User: The target is a bacterial HicB-like antitoxin: MPSSYSYSVILEPQEGGGFTVLVPALPEVVTEGDTEQEALANAEEAIRAVLAYRRDQGRAPPSDAHPEIRYVTVAA

The starting binder is a nanobody: QLQLVESGGGLVQAGGSMRLSCAASGSISNIFMGWHRQAPGKQRELVAAIKGFLFLYDDSVKGRFTISRDNTKNTVYLQMNSLKVEDTAVYYCARLDIEEDPEWYWGQGTQVTVSS

Backbone model:
């Protein structure tokens, strides 16, 4: 059976369009794309490169970070 | 077989800047190119890498180092600013062609020494 790994990504809209991609489990990734589709495709390729690097170091792919989004309200 | 030749290393004072270059013997447009480093007594670690608009940076160098490339010269650069003694290492130009062989390959390396 093939093995695969899934990682949460966070898309941050850029001023002027496009997205920056953050990968909490793999902070080495600094990637962007002009559309959501492109940003996710670029993230996949960057993730593969980081996992190859970690494998060369004898490190297993990490578990996903499972980030959660919350809101905190502060007084102005 | 893609050959990698590093240059630009040397001695620099803390807080200073240095630019590394890596010339490849063939096209780099469809592969990751970048830099790994190895300090004395430590494991080789990723510093930065680039393929198109895909960037990888180690957290310890974000904001200080910038990777770039010139596809017409088949050359990748690492601009290192605000250097710290902890950045002292042998810096290896590295490549990864996921489609051909998903392993990073390194050049011979260039010494960077940051003195206080």
């Amino acid at each position: 059976m093939p093995s695969s790994y899934s990682y949460s990504v966070i898309l941050e809209p850029q001023e002027g369009g496009g997205f920056t991609v953050l990968v909490p489990a793999l902070p080495e990734v600094v990637t962007e794309g002009d559309t959501e589709q492109e940003a996710l495709a670029n993230a996949e390729e960057a993730i593969r490169a980081v996992l190859a690097y970690r494998r060369d170091q004898g490190r297993a792919p990490p578990s996903d970070a499972h980030p959660e989004i919350r809101y905190v309200t502060v007084a102005a | 077989q893609l050959q990698l030749v590093e240059s630009g290393g040397g001695l620099v004072q803390a807080g200073g800047s240095m630019r590394l270059s890596c010339a490849a013997s063939g096209s780099i447009s469809n592969i990751f190119m970048g830099w790994h480093r190895q300090a004395p007594g430590k494991q080789r670690e990723l510093v930065a890498a680039i393929k198109g608009f895909l960037f990888l940076y180690d957290d310890s160098v974000k904001g200080r180092f910038t990777i770039s490339r010139d596809n017409t010269k088949n050359t990748v650069y690492l601009q290192m600013n605000s250097l710290k003694v902890e950045d002292t290492a042998v810096y290896y130009c590295a490549r990864l062609d996921i489609e051909e062989d998903p392993e990073w390959y390194w050049g011979q390396g260039t010494q960077v020494t940051v003195s206080s």

Numbering sequentially along each chain, how does it sit?

Model: The binder's CDR2 pairs backbones with a target loop, F55 with target V30 and Y57 with target E28. Binder F32, L54, L56 and the CDR3 residues L96, I98 and W104 cover the target's helical surface from N42 to Y53. Binder K51 forms a salt bridge with target E45, and the framework reaches target Y53 and Q57. All structures and binding outcomes here are computed predictions, not measurements.

User: With F to T at position 55 and D to G at position 101, is the binder stronger or weaker?

Model: Weaker, as predicted, so the start remains the reference, the best design so far. Binder F55 rests against target V30, while D101 has no steady partner. The variant cannot be placed reliably. Losing the ring may matter, but so may glycine's flexibility in CDR3.

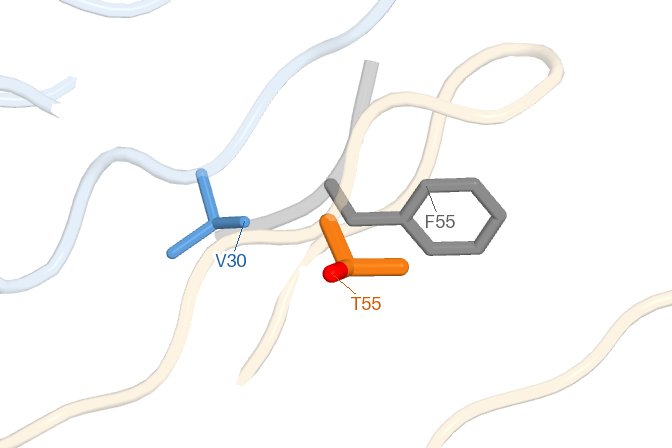
F to T at position 55 beside target V30, with the old side chain gray, the new one orange and the target blue. Each close-up shows one of several predicted models, with close polar atoms joined by dashes; the discussion ignores those that don't recur across predictions.

User: What do F to V at position 53 and I to D at position 98 do to affinity?

Model: Predicted affinity holds steady, and the reference stays. Binder F53 only grazes target T31 and E32, whereas valine makes a backbone hydrogen bond to T31 and lies against E32. Binder position 98 loses its contact with target R48, and binder L56 leaves target A46. Gains and losses may cancel.

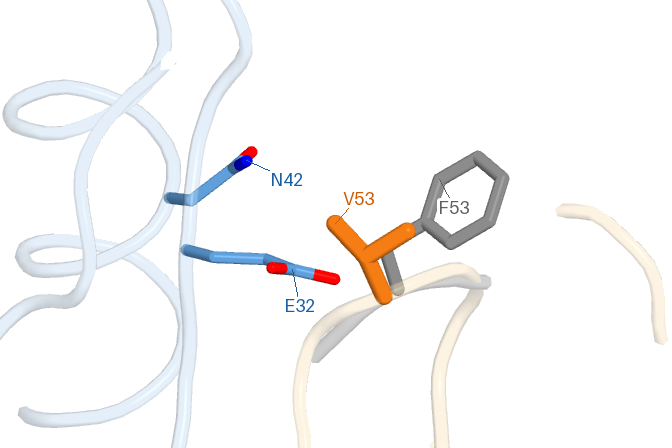
F to V at position 53, with target E32 and N42.

User: True or false: P to E at position 102 favors binding.

Model: True, by a large predicted margin, and this becomes the reference. This CDR3 position keeps its backbone hydrogen bond to target R55 and adds a salt bridge with target R48. Binder E103 also pairs with R55. Acidic side chains appear to suit these helix arginines.

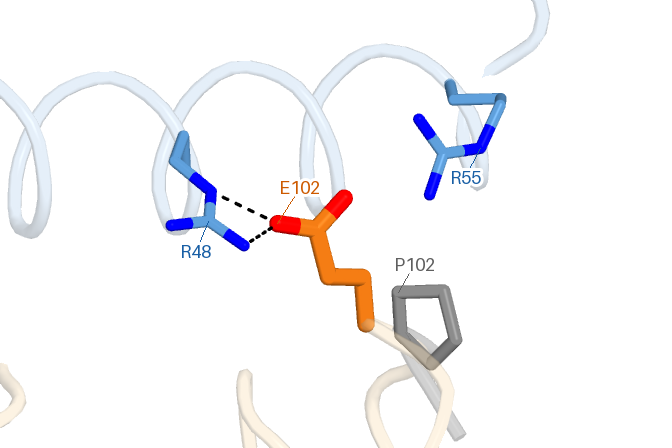
P to E at position 102, with target R48 and R55.

User: Does E to Q at position 102 do anything to binding?

Model: Yes, it greatly weakens predicted binding. Glutamine keeps the backbone bond to target R55 but loses the salt bridge with target R48, and binder Q43 loses its hydrogen bond to target Q57. Since glutamine is nearly glutamate's size but neutral, charge is the likely difference.

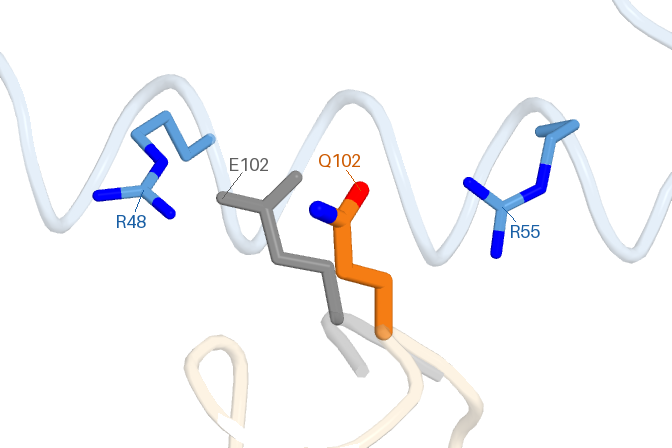
E to Q at position 102, with target R48 and R55.

User: Would L to I at position 56 make a stronger or weaker binder?

Model: Far weaker, in the prediction. This CDR2 leucine nestles against target V29, A46 and V50. Isoleucine trades V29 for target E28, and the backbone pairing of binder F55 with target V30 disappears, along with some framework contacts. Branching nearer the backbone probably shifts the paired segment.

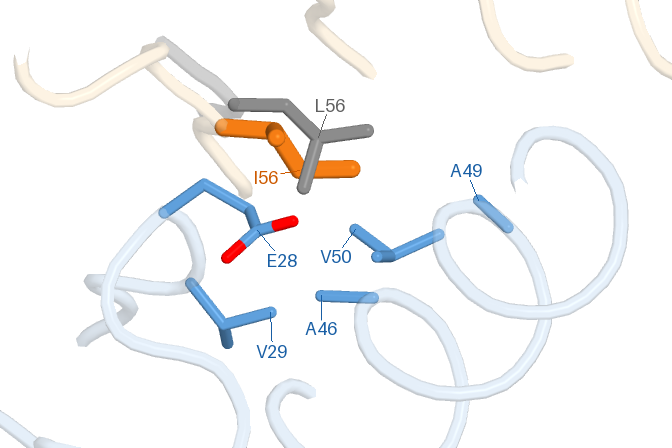
L to I at position 56, with target E28, V29, A46, A49 and V50.

User: What does E to I at position 102 do to affinity?

Model: It sharply lowers predicted affinity. No trustworthy pose emerges, so the new contacts are unknown. A hydrocarbon side chain cannot replace the salt bridge to target R48, though, which fits the glutamine result.

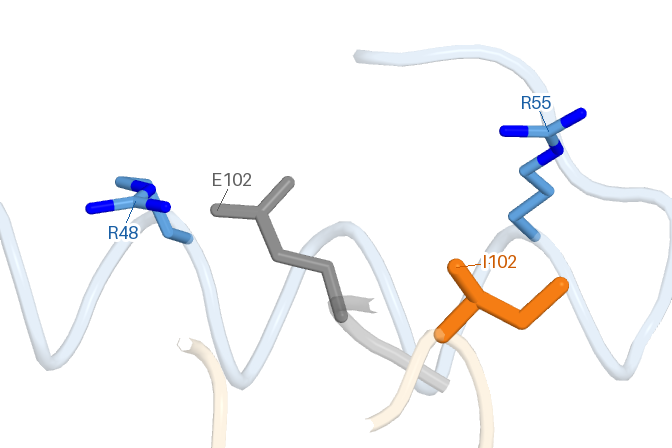
E to I at position 102, with target R48 and R55.

User: True or false: F to Y at position 32 with Y to V at position 57 favors binding.

Model: False; the pair is predicted to disfavor it strongly. In the reference, binder F32 in CDR1 covers target E45 and A49, and binder Y57 pairs backbones with target E28. The variant has no dependable placement, and this trial cannot separate the substitutions.

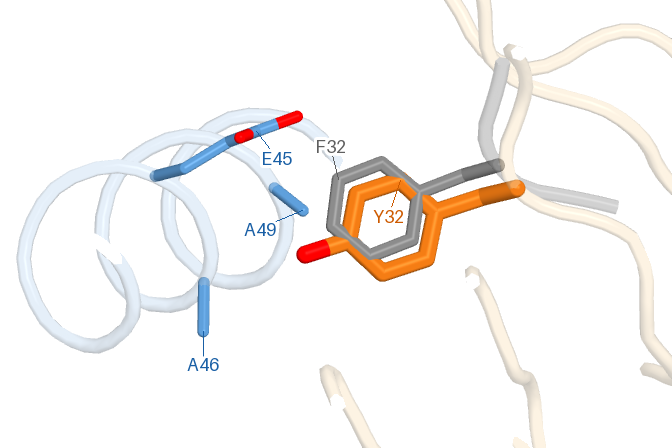
F to Y at position 32, with target E45, A46 and A49.

User: Do F to V at position 53 and F to I at position 55 affect binding at all?

Model: Yes, they weaken modelled binding. Binder position 53 stays marginal, while I55 only brushes target V30, losing phenylalanine's packing and backbone bond. Binder Y57 also loses its pairing with target E28, suggesting that CDR2 loosens along the target loop.

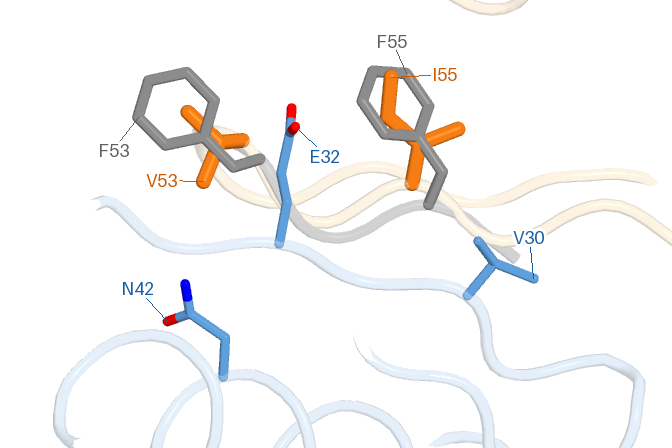
F to I at position 55 and F to V at position 53, with target V30, E32 and N42.

User: With I to N at position 98, is the binder stronger or weaker?

Model: Much weaker, by prediction. Binder I98 lies against target E45 and R48, whose side chains offer nonpolar stems. Asparagine may cover these poorly, but its pose is uncertain. Aspartate is tolerated alongside V53 in the starting design, so polarity alone is not the explanation.

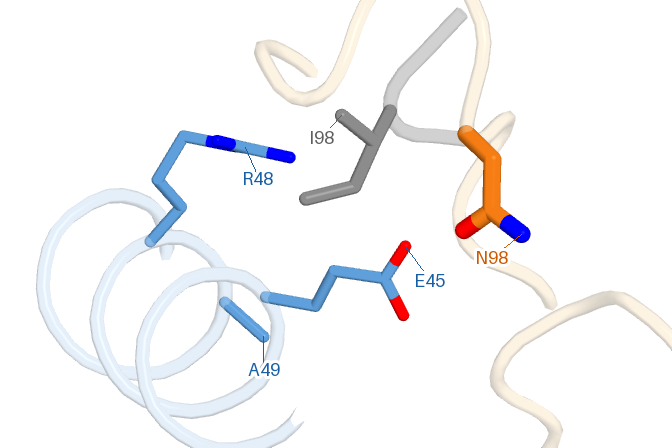
I to N at position 98, with target E45, R48 and A49.

User: What do K to E at position 51 and E to R at position 103 do to affinity?

Model: Computed affinity falls steeply, with no convincing bound arrangement. In the reference, binder K51 pairs with target E45, and binder E103 with target R55, though it also sits near target D56. Either charge reversal could turn a salt bridge into repulsion.

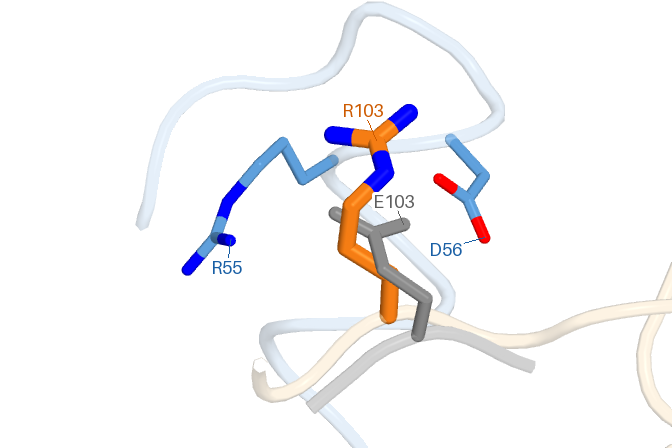
E to R at position 103, with target R55 and D56.

User: True or false: F to V at position 32 with L to I at position 54 favors binding.

Model: False; predicted binding is weaker. Binder V32 hardly reaches target E45 and loses target A49, while binder I54 keeps leucine's contacts with target N42, E45 and A46. The missing ring is the likelier cause, though this trial alone cannot establish that.

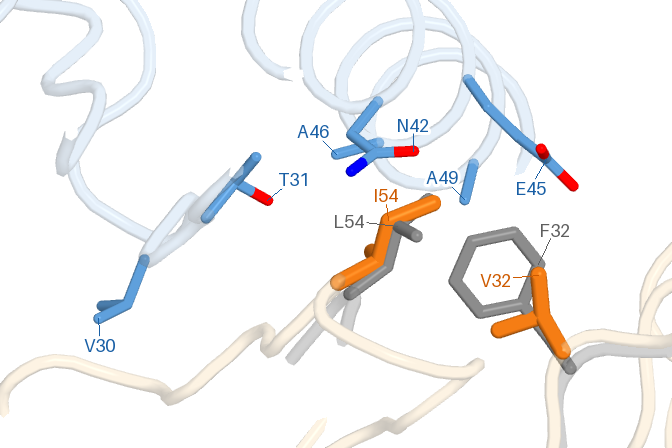
L to I at position 54 and F to V at position 32, with target residues including N42, E45, A46 and A49.

User: Does K to G at position 51 do anything to binding?

Model: Yes, it is expected to weaken it greatly, and the complex is left uncertain. Glycine removes the side chain that bridges to target E45 and may also loosen CDR2. That suggests the lysine matters in its own right.

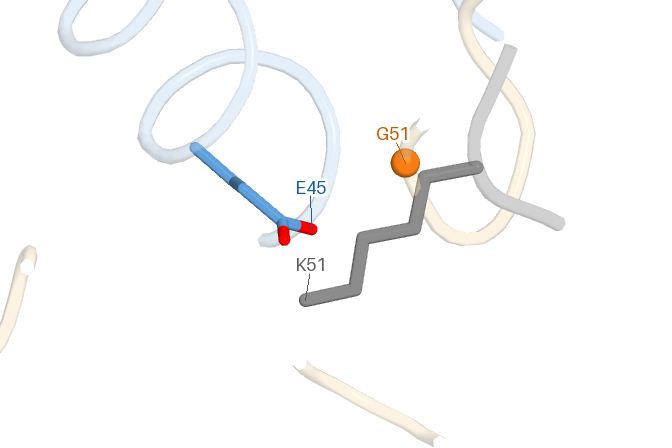
K to G at position 51, with target E45.

User: Would F to H at position 32 give a stronger or weaker binder?

Model: A far weaker one is predicted, with no reliable pose to inspect. Histidine keeps a ring but is smaller and more polar. The patch at target E45 and A49 seems to prefer phenylalanine's broad nonpolar face, consistent with the trials containing tyrosine and valine.

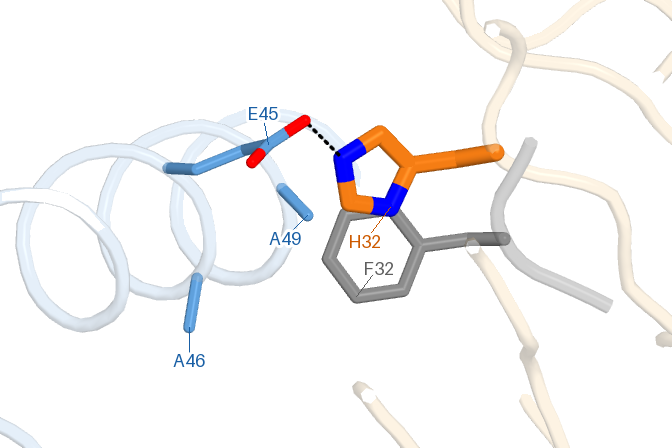
F to H at position 32, with target E45, A46 and A49.

User: What does L to I at position 54 alone do to affinity?

Model: It raises predicted affinity, so I54 joins E102 in the reference. It touches the same target residues, N42, E45 and A46. Elsewhere, binder E102 gains packing against target R48, and binder E103 loses its bridge to target R55. These contacts do not clearly explain the gain, but the result points to valine at 32 as the liability in the earlier pair.

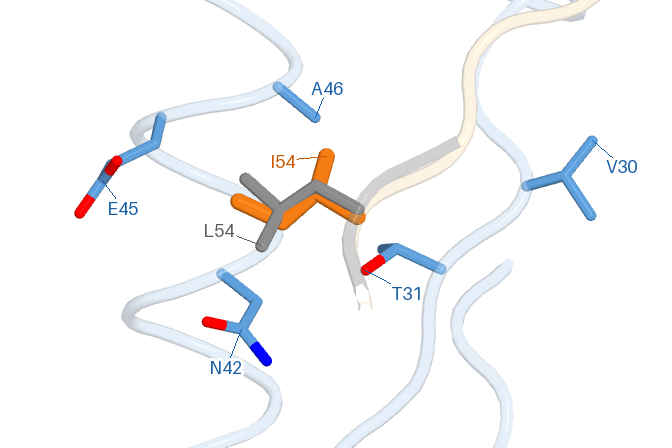
L to I at position 54, with target V30, T31, N42, E45 and A46.

User: True or false: F to W at position 55 with E to D at position 102 favors binding.

Model: False; predicted binding is about the same, and neither is kept. Binder W55 preserves the contacts with target V30 and also reaches target E32, while binder D102 retains the bridge to target R48. Each conserves the chemistry that seems to count, a ring or a negative charge.

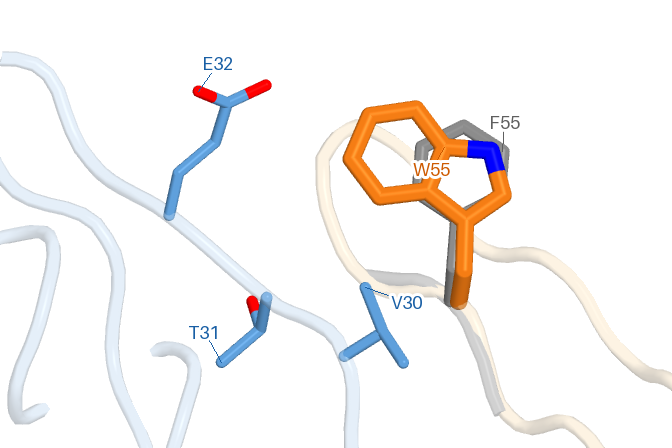
F to W at position 55, with target V30, T31 and E32.

User: Does F to I at position 55 alone change binding?

Model: Yes, it weakens it in the prediction. The backbone bond to target V30 survives, but the side chain no longer rests on that valine. An aromatic ring apparently provides reach that isoleucine lacks.

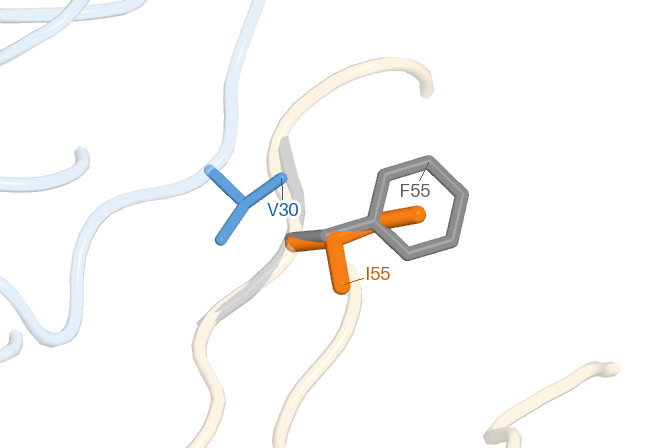
F to I at position 55, with target V30.

User: With F to V at position 53 and I to L at position 98, is the binder stronger or weaker?

Model: Stronger, as modelled, and both enter the reference. Binder V53 keeps the backbone bond to target T31 and adds packing against target E32. Binder L98 stays against target R48, gains a backbone hydrogen bond to it and reaches target E45. Leucine may fit the helix better, but neither substitution is tested alone.

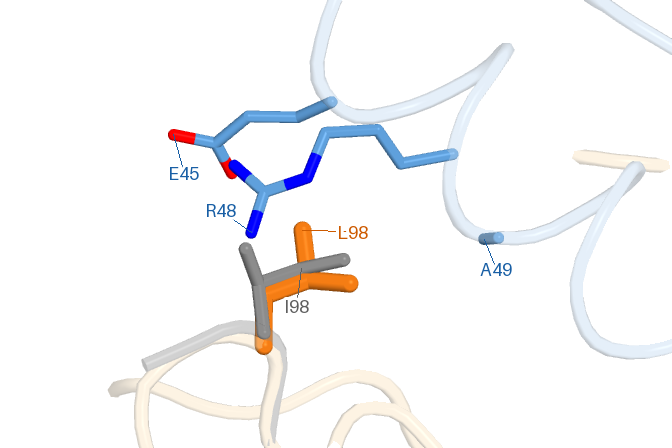
I to L at position 98, with target E45, R48 and A49.

User: What do Y to P at position 57 and L to H at position 98 do to affinity?

Model: They lower predicted affinity severely, leaving no credible pose. Proline lacks an amide hydrogen and constrains the backbone, which could disrupt pairing with target E28. Histidine may fit target E45 and R48 less well than leucine. Either could be responsible.

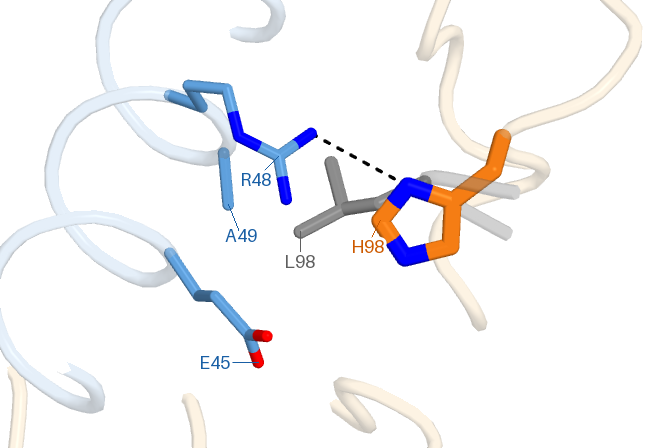
L to H at position 98, with target E45, R48 and A49.

User: True or false: E to D at position 102 alone favors binding.

Model: False; predicted binding is essentially unaffected, so E102 stays. The shorter aspartate loses packing against target R48 but keeps that salt bridge and the backbone bond to target R55. Charge seems to matter more than length.

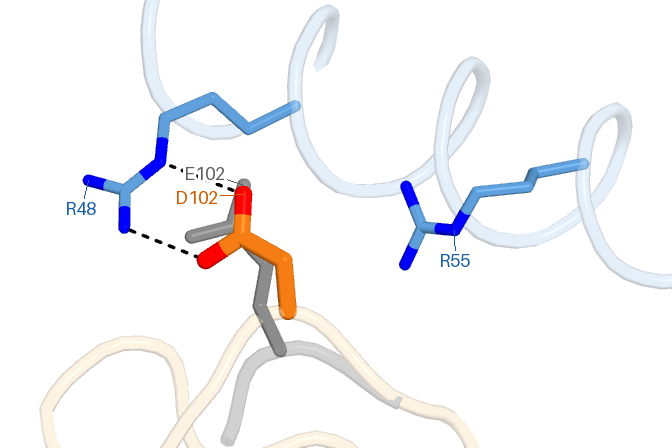
E to D at position 102, with target R48 and R55.

User: Which design ranks best overall?

Model: The one carrying V53, I54, L98 and E102, predicted to bind far better than the start: QLQLVESGGGLVQAGGSMRLSCAASGSISNIFMGWHRQAPGKQRELVAAIKGVIFLYDDSVKGRFTISRDNTKNTVYLQMNSLKVEDTAVYYCARLDLEEDEEWYWGQGTQVTVSS

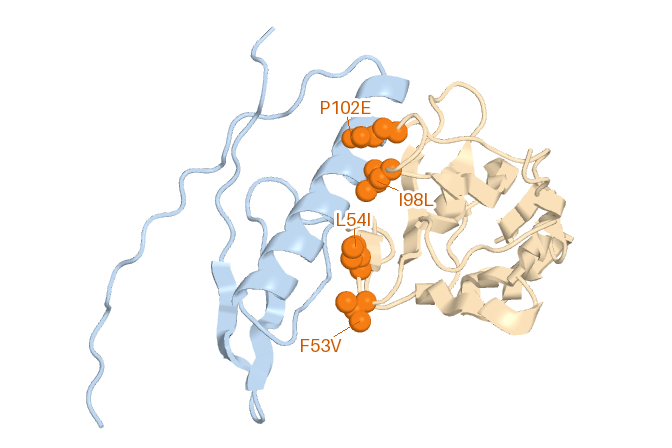
The whole final complex, with the target pale blue, the binder pale orange and side chains that differ from the start as orange spheres.

User: What does this target want from a binder?

Model: The predictions favor complementary charges along the helix: glutamate or aspartate at binder position 102 for target R48, and lysine at binder 51 for target E45. Around these they favor nonpolar side chains of particular shapes, with phenylalanine at binder 32, isoleucine at 54, leucine at 56, and leucine at 98 together with valine at 53.

Along the target loop, they favor an aromatic ring at binder 55 and intact backbone pairing with target V30 and E28. Binder W104 and the framework contacts also line the interface, but their preferences are untested.

The changes to avoid, by these predictions, are removing the charge at binder 51 or 102, putting a smaller or more polar residue at 32, dropping the ring at 55, and probably proline at 57. Leucine and isoleucine should not be treated as interchangeable, since the same swap is favored at 54 and strongly disfavored at 56.